User: The target is a bacterial thioesterase, and the binder is a nanobody.

Target: MFNSKVTIKSLNKLRNNMVGHVGIEFLEVSEGFIKASMPVDERTTQPFGLLHGGASVVLAETLCSVGALLHIDQEDQVAVGQEINANHIKSVKNGLVYGEAKAIHMGKKTHVWETRIVDEENQLICISRMTVAIITKKK

Starting binder: QVQLVESGGGLVRTGGSLRLSCAASGSIGEILLFKWYRQAPGLQREWIATIQSSGKVTYASSVEGRFTGSRENEETVYLYLNNLEPEDTAVYYCEVILAGSTGTYWGQGTQVTVSS

Predicted complex (target, then binder):
Amino acid sequence: MFNSKVTIKSLNKLRNNMVGHVGIEFLEVSEGFIKASMPVDERTTQPFGLLHGGASVVLAETLCSVGALLHIDQEDQVAVGQEINANHIKSVKNGLVYGEAKAIHMGKKTHVWETRIVDEENQLICISRMTVAIITKKK
Amino acid sequence: QVQLVESGGGLVRTGGSLRLSCAASGSIGEILLFKWYRQAPGLQREWIATIQSSGKVTYASSVEGRFTGSRENEETVYLYLNNLEPEDTAVYYCEVILAGSTGTYWGQGTQVTVSS
Repeated sequence: MFNSKVTIKSLNKLRNNMVGHVGIEFLEVSEGFIKASMPVDERTTQPFGLLHGGASVVLAETLCSVGALLHIDQEDQVAVGQEINANHIKSVKNGLVYGEAKAIHMGKKTHVWETRIVDEENQLICISRMTVAIITKKK
Repeated sequence: QVQLVESGGGLVRTGGSLRLSCAASGSIGEILLFKWYRQAPGLQREWIATIQSSGKVTYASSVEGRFTGSRENEETVYLYLNNLEPEDTAVYYCEVILAGSTGTYWGQGTQVTVSS
């Protein structure tokens, strides 16, 4: 039940929060797939000027949470992060990084999404998996 | 379909300057990013600069301080190449990322040759 009415423009308007604070910009969305960029700069770097591993996790969390939200009945359900893990492969000191999240499983009560994050030369910098709980709202 | 045309390349001496341009045309949605790459003979493409829709530019360490990117308008960007060295000799390519598009789009490239 993918919400095909969502546009990149509308997703990018909802960034007056952590997503906007770290500079995440959505690039693409379709059934089971969502992509965004995040800058490597003073907002997202650790003290030595490399991309903070936690910033990569913020990108992955954002992609998986929004991806899940776009595949549920938002009037009756909410999507809540339950678990995320990440392996950091390569350091980055400038440019943007690009996360692509793909749905691995979209069940009635849980989603599992996998995010791959690459640098400007398409080299893998992080791989992440997230479990999203799908919770029915009370009337 | 998006079409990209890079231009402004040429032959210059060491220490010279050039201005490259990239113009996008066709049935264009919103362009979110313009990216500059270069490829020297026998090497893989090297990322040079990314220009965001806001006009903010980030650079590879190899060119920071010498190259300056700018956005002329929604479909056109420039790359100013200053203090060129023979190692900057390459074909320079533009890439765009469109809102909602699954693919990447590349131009044919423009040759920059720096003589000693």

Where do they meet?

Reply: The site spans target strands bearing L27, L96 and Y98, helical I8, and acidic residues including E28, D41 and E120. Numbering is sequential along each chain. All structures and outcomes are computed predictions, not measurements. Each variant is compared with the reference, the best design so far.

User: Binder L33 contacts target L96 and Y98, T102 contacts target E28, and F34 has no steady partner. Is L33I+F34W+T102R favourable?

Reply: It is predicted to be favourable and becomes the reference. I33 lies against target L27 and Y98, while W34 remains unpartnered. R102 forms a salt bridge with target E28 and a hydrogen bond with S30. Charge pairing may help, but no substitution is isolated.

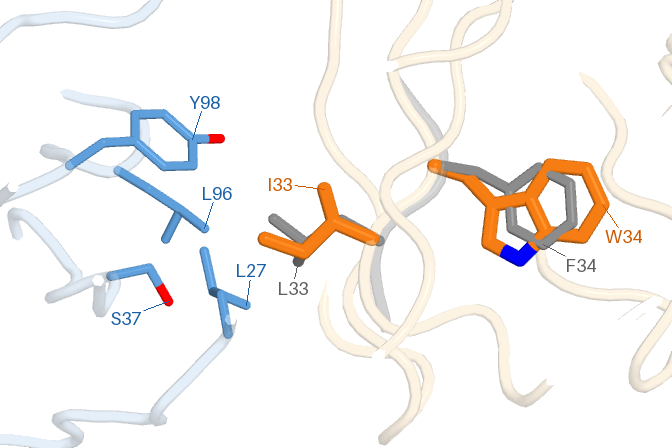
L33I+F34W near target L27, L96 and Y98, with old side chains gray, new ones orange and target residues blue. Only one of the repeated predictions is pictured each time, with dashes for its possible hydrogen bonds; the discussion ignores those that don't recur across predictions.

User: Binder T58 hydrogen-bonds to target G95's backbone, and R102 engages target E28 and S30. Where does T58S+R102K land?

Reply: On par in the prediction, so the reference stays. Both hydrogen bonds and the salt bridge disappear, suggesting they are dispensable here.

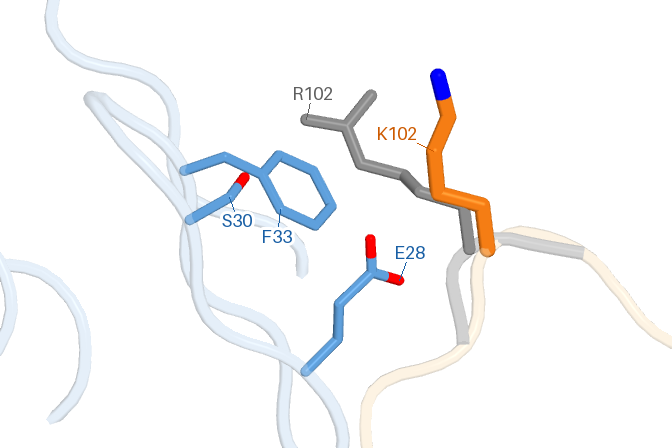
R102K near target E28 and S30.

User: Binder L32, Y59 and R102 contact target L27, N94 and E28, respectively. How would affinity compare with L32Y+Y59F+R102Y?

Reply: Predicted affinity is much lower. Y32 adds target I8 and E25, and F59 keeps the backbone bond, but Y102 loses steady contact. Removing a positive charge beside target E28 may contribute.

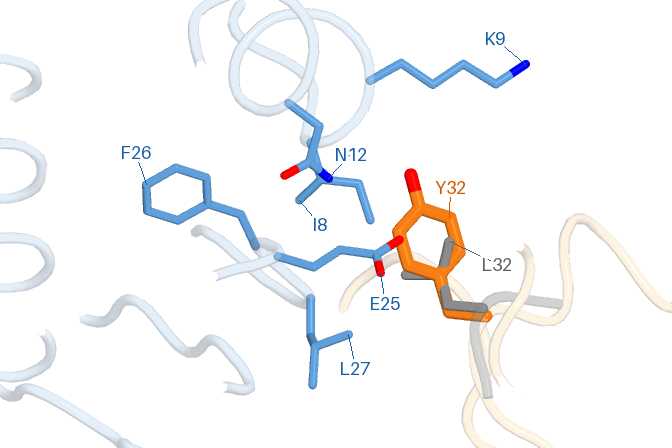
L32Y near target I8, E25 and L27.

User: Binder T50 touches target L96 and hydrogen-bonds to E120, while Y59's backbone bonds to target N94. Is T50D+Y59S a downgrade?

Reply: Yes, a large predicted downgrade. S59 keeps its bond, but D50 puts a negative charge beside target E120, probably replacing a hydrogen bond with repulsion.

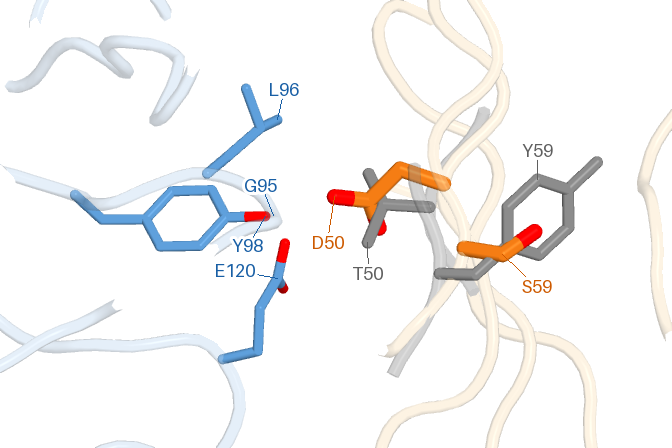
T50D+Y59S near target L96 and E120.

User: Binder Y59 bonds to target N94, and A99 rests against target I8. Is Y59F+A99L expected to increase affinity?

Reply: No, a large decrease is expected. Both contacts persist, but binder G100 loses its backbone hydrogen bond with target L27. The bulkier leucine may displace the CDR3 loop.

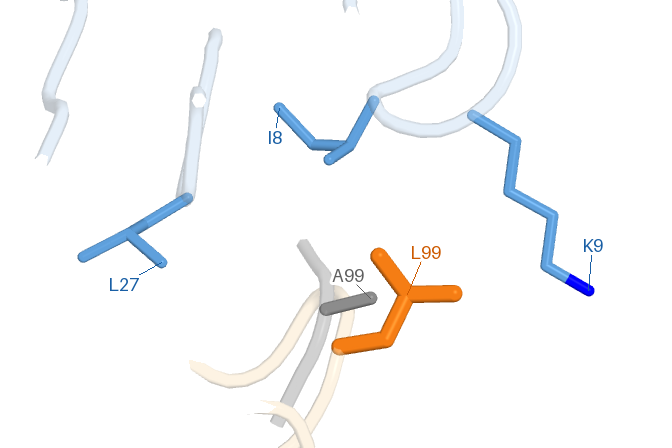
A99L near target I8 and L27.

User: Binder A99 and G100 meet target I8 and L27. Is A99I+G100M an improvement?

Reply: No, it is modelled as a large step backward. No reliable binding arrangement emerges, so contacts cannot explain it.

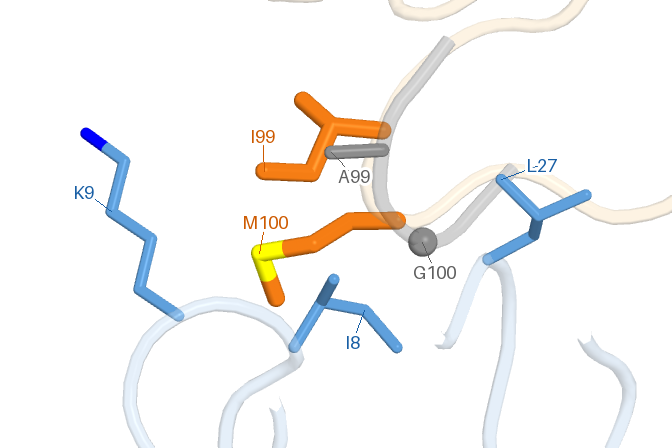
A99I+G100M near target I8 and L27.

User: Binder L32 and G100 contact target L27, while K35 bonds to target Y98 and pairs with E120. Is L32F+K35H+G100I favourable or unfavourable?

Reply: Strongly unfavourable in the prediction. The binder's placement is uncertain, so losing lysine's charge or glycine's flexibility is only a possible cause.

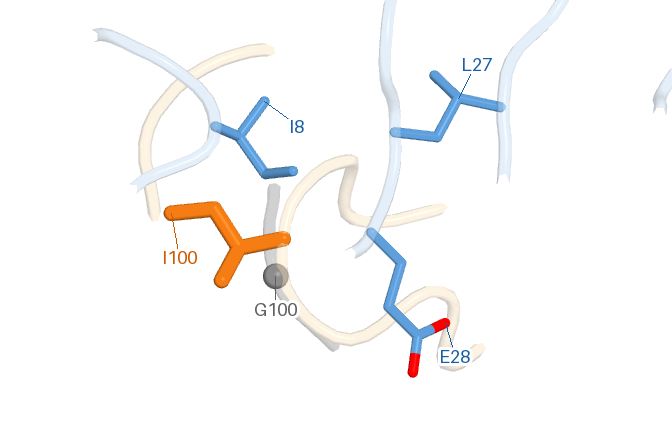
G100I overlaid on the earlier pose, near target I8, L27 and E28.

User: Binder T58 bonds to target G95, and A99 touches target I8. Where does T58I+A99I land?

Reply: Far below the reference, as modelled. I58 touches target G95 and L96, and I99 still meets I8. However, binder K35, K56 and G100 lose bonds to target Y98, D41 and L27, respectively. Bulk at 99 is again a suspect.

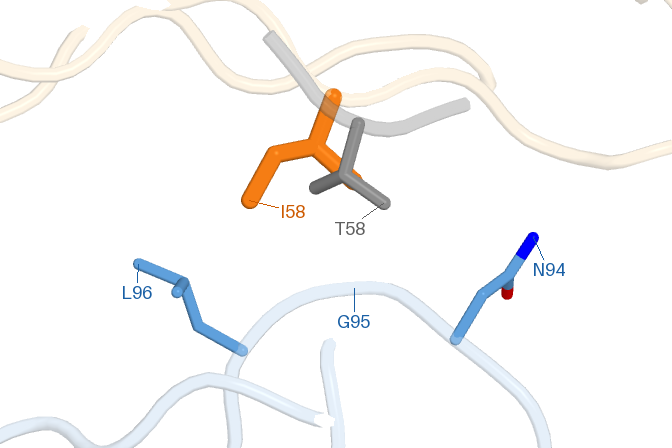
T58I near target G95 and L96.

User: Binder L32, T58 and R102 contact target L27, G95 and E28. How would L32Y+T58Y+R102K compare?

Reply: Predicted affinity is comparable, and the reference stays. Y32 adds contacts including a hydrogen bond to target N12. Y58 spreads over target P39 and L96 and bonds to D41 and R43, while K102 lacks the salt bridge. Gains and losses may cancel.

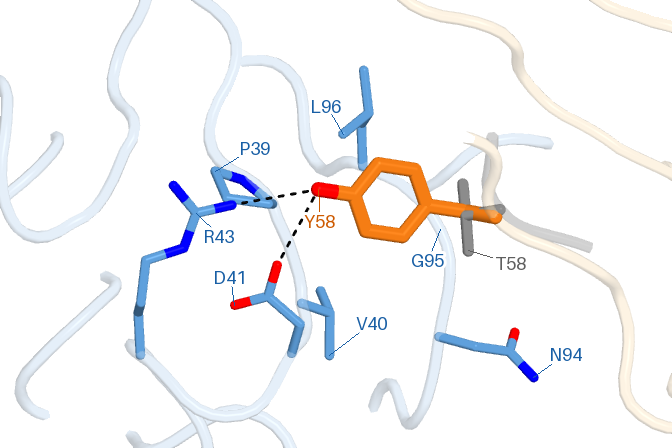
T58Y near target P39, D41 and R43.

User: Binder K56 pairs with target D41 near positively charged R43, and S101 grazes target E28. Is K56R+S101V an improvement?

Reply: Yes, a predicted improvement, and both substitutions carry forward. R56 and V101 make essentially the same contacts as before, leaving the gain unexplained.

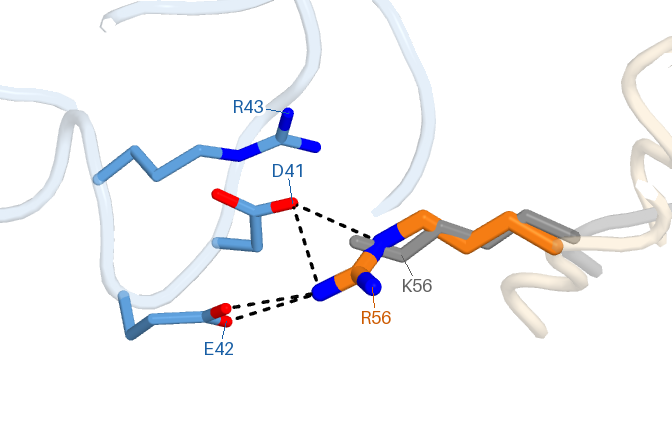
K56R near target D41, E42 and R43.

User: Binder Q52 touches target L96, and T58 bonds to target G95. Is Q52R+T58Y expected to increase affinity?

Reply: Yes, an increase is expected, making this the reference. R52 forms a salt bridge with target E25 and hydrogen bonds with G23 and S37. Y58 covers target P39, G95 and L96 and bonds to D41 and R43. The longer side chains probably reach partners the shorter ones miss, outweighing binder Y59's lost bond to target N94.

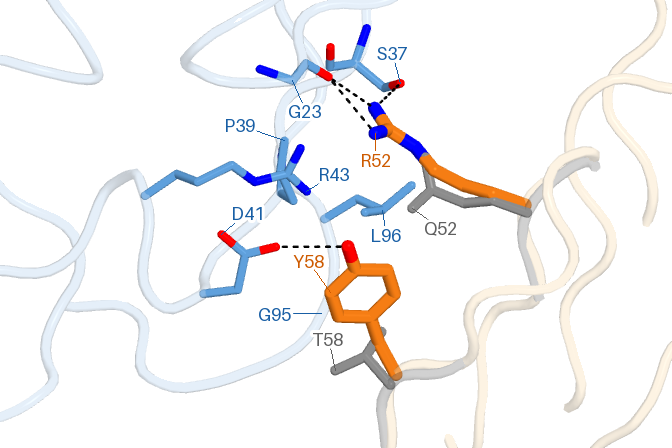
Q52R+T58Y near target G23, S37, P39 and D41.

User: Binder Y59 now only brushes target N94, and G100 bonds to target L27. Is Y59W+G100L a downgrade?

Reply: Yes, a predicted downgrade. W59 remains marginal, L100 has no stable contact, and binder A99 leaves target I8. The loop may need glycine's backbone freedom.

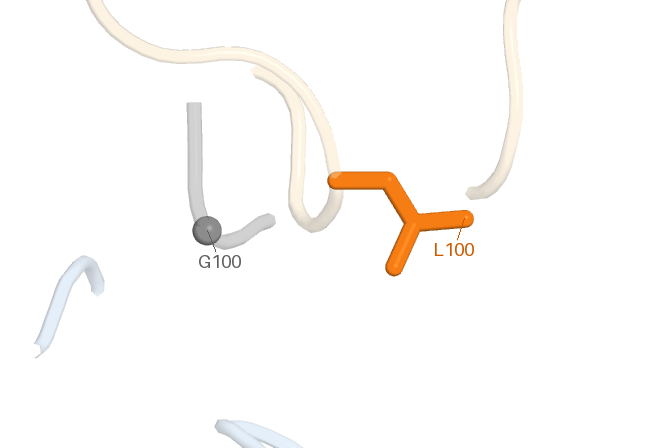
G100L, with the old binder overlaid on the new pose and no target residue close enough to draw.

User: Binder I97 touches target L27 and Y98, G100 bonds to target L27, and R102 pairs with target E28. Is I97F+G100L+R102F favourable?

Reply: It is predicted to be strongly unfavourable. F97 keeps only target L27, L100 disengages, and F102 meets target I8 and E28 without a salt bridge. Hydrophobic bulk seems a poor replacement for these polar bonds.

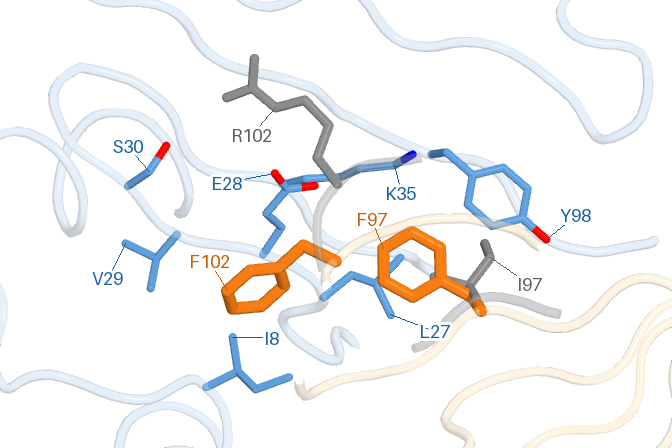
I97F+R102F near target I8, L27, E28 and Y98.

User: Binder R52 bonds to target G23, E25 and S37, and G100 to target L27. Where does R52Y+G100F land?

Reply: Far below the reference in the prediction. Y52 keeps a bond to target S37 but loses the salt bridge, and F100 trades its backbone bond for contact with target T7 and I8. Binder K35 also leaves target Y98. Any of these losses could matter.

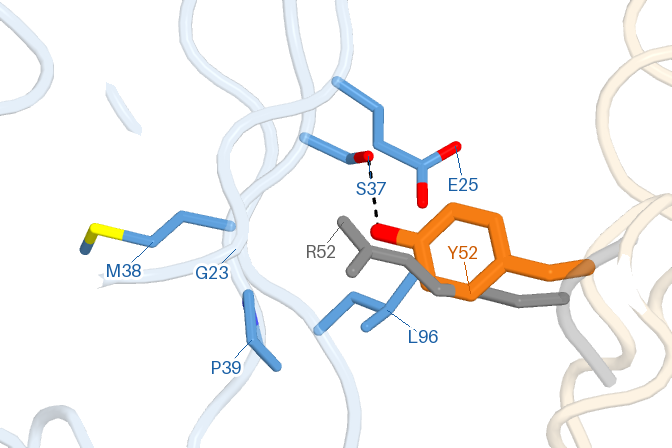
R52Y near target E25, S37 and L96.

User: Binder R52 has that same network, and V101 skims target E28. How would reverting with R52Q+V101S affect affinity?

Reply: Modelled affinity is lower. Q52 retains only target L96, while S101 remains peripheral. Losing arginine's network is the likelier cause, though it is not isolated.

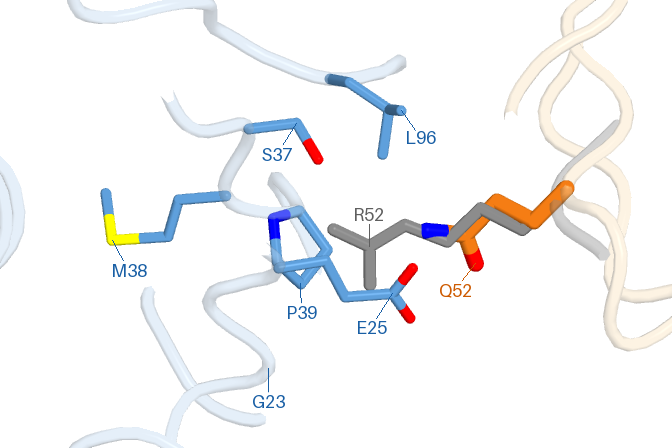
R52Q near target E25, S37 and L96.

User: Binder G29 has no steady partner, and G103 hardly reaches target E28. Is G29Q+G103E an improvement?

Reply: No, it is predicted to be roughly equal, so the reference stays. Neither new residue engages the target, which probably explains the tolerance.

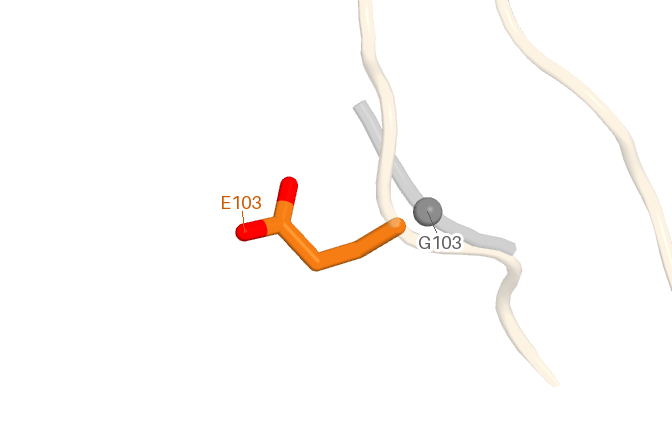
G103E, with no target residue close enough to draw.

User: Binder K35 and R52 form salt bridges with target E120 and E25. Is K35Q+R52H expected to increase affinity?

Reply: No, a decrease is expected. Q35 hydrogen-bonds to target Y98 and E120, and H52 to target E25, but both salt bridges vanish. Hydrogen bonds alone apparently fall short.

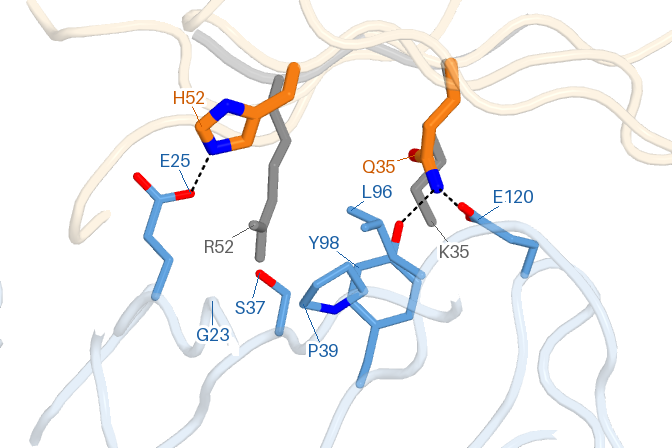
K35Q+R52H near target E25, Y98 and E120.

User: Binder I33 contacts target L27 and L96, and I97 contacts target L27 and Y98. Is I33T+I97F a downgrade?

Reply: Yes, a computed downgrade. F97 keeps both partners, but T33 only skims the patch, and binder R52 loses its bond to target S37's backbone. Smaller, polar threonine probably covers this hydrophobic surface poorly.

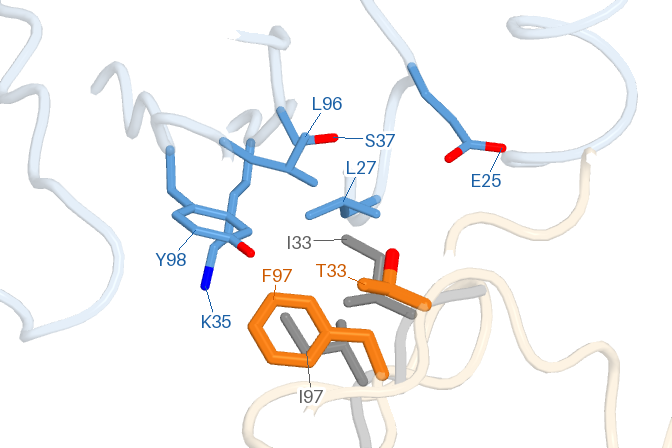
I33T+I97F near target L27, L96 and Y98.

User: Which design is best overall?

Reply: The one carrying L33I+F34W+Q52R+K56R+T58Y+S101V+T102R, predicted to bind far better than the start, with a confidently modelled interface.

Final binder: QVQLVESGGGLVRTGGSLRLSCAASGSIGEILIWKWYRQAPGLQREWIATIRSSGRVYYASSVEGRFTGSRENEETVYLYLNNLEPEDTAVYYCEVILAGVRGTYWGQGTQVTVSS

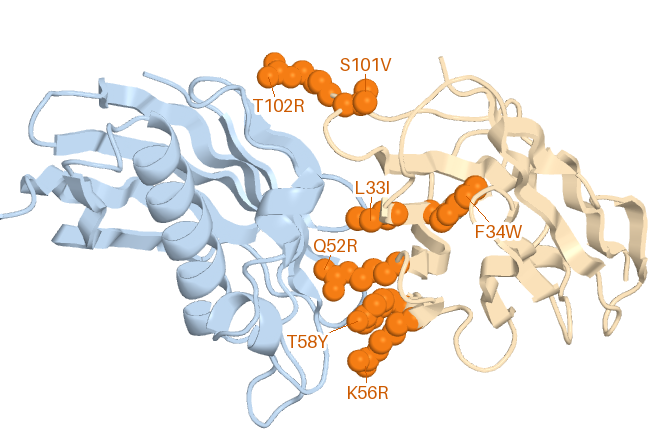
The final complex, with the target pale blue, the binder pale orange and substituted side chains as orange spheres.

User: What does this target want from a binder?

Reply: The predictions favor a hydrophobic centre ringed by positive charges. Aliphatic binder residues L32, I33 and I97 cover target L27, L96 and Y98. Binder K35, R52, R56 and R102 pair with target E120, E25, D41 and E28, respectively, though lysine appears tolerable at 102. Binder Y58 supplies both a packing surface and hydrogen bonds, while framework Y37, W47 and S61, never varied, hold the target loops around N94 and E120.

The predictions disfavor an acid at binder position 50, a small polar residue at 33, and loss of charge at 35, 52 or 102. Every variant enlarging A99 or G100 fares worse, so keeping both small looks safest. Because substitutions come in groups, these individual preferences remain inferences.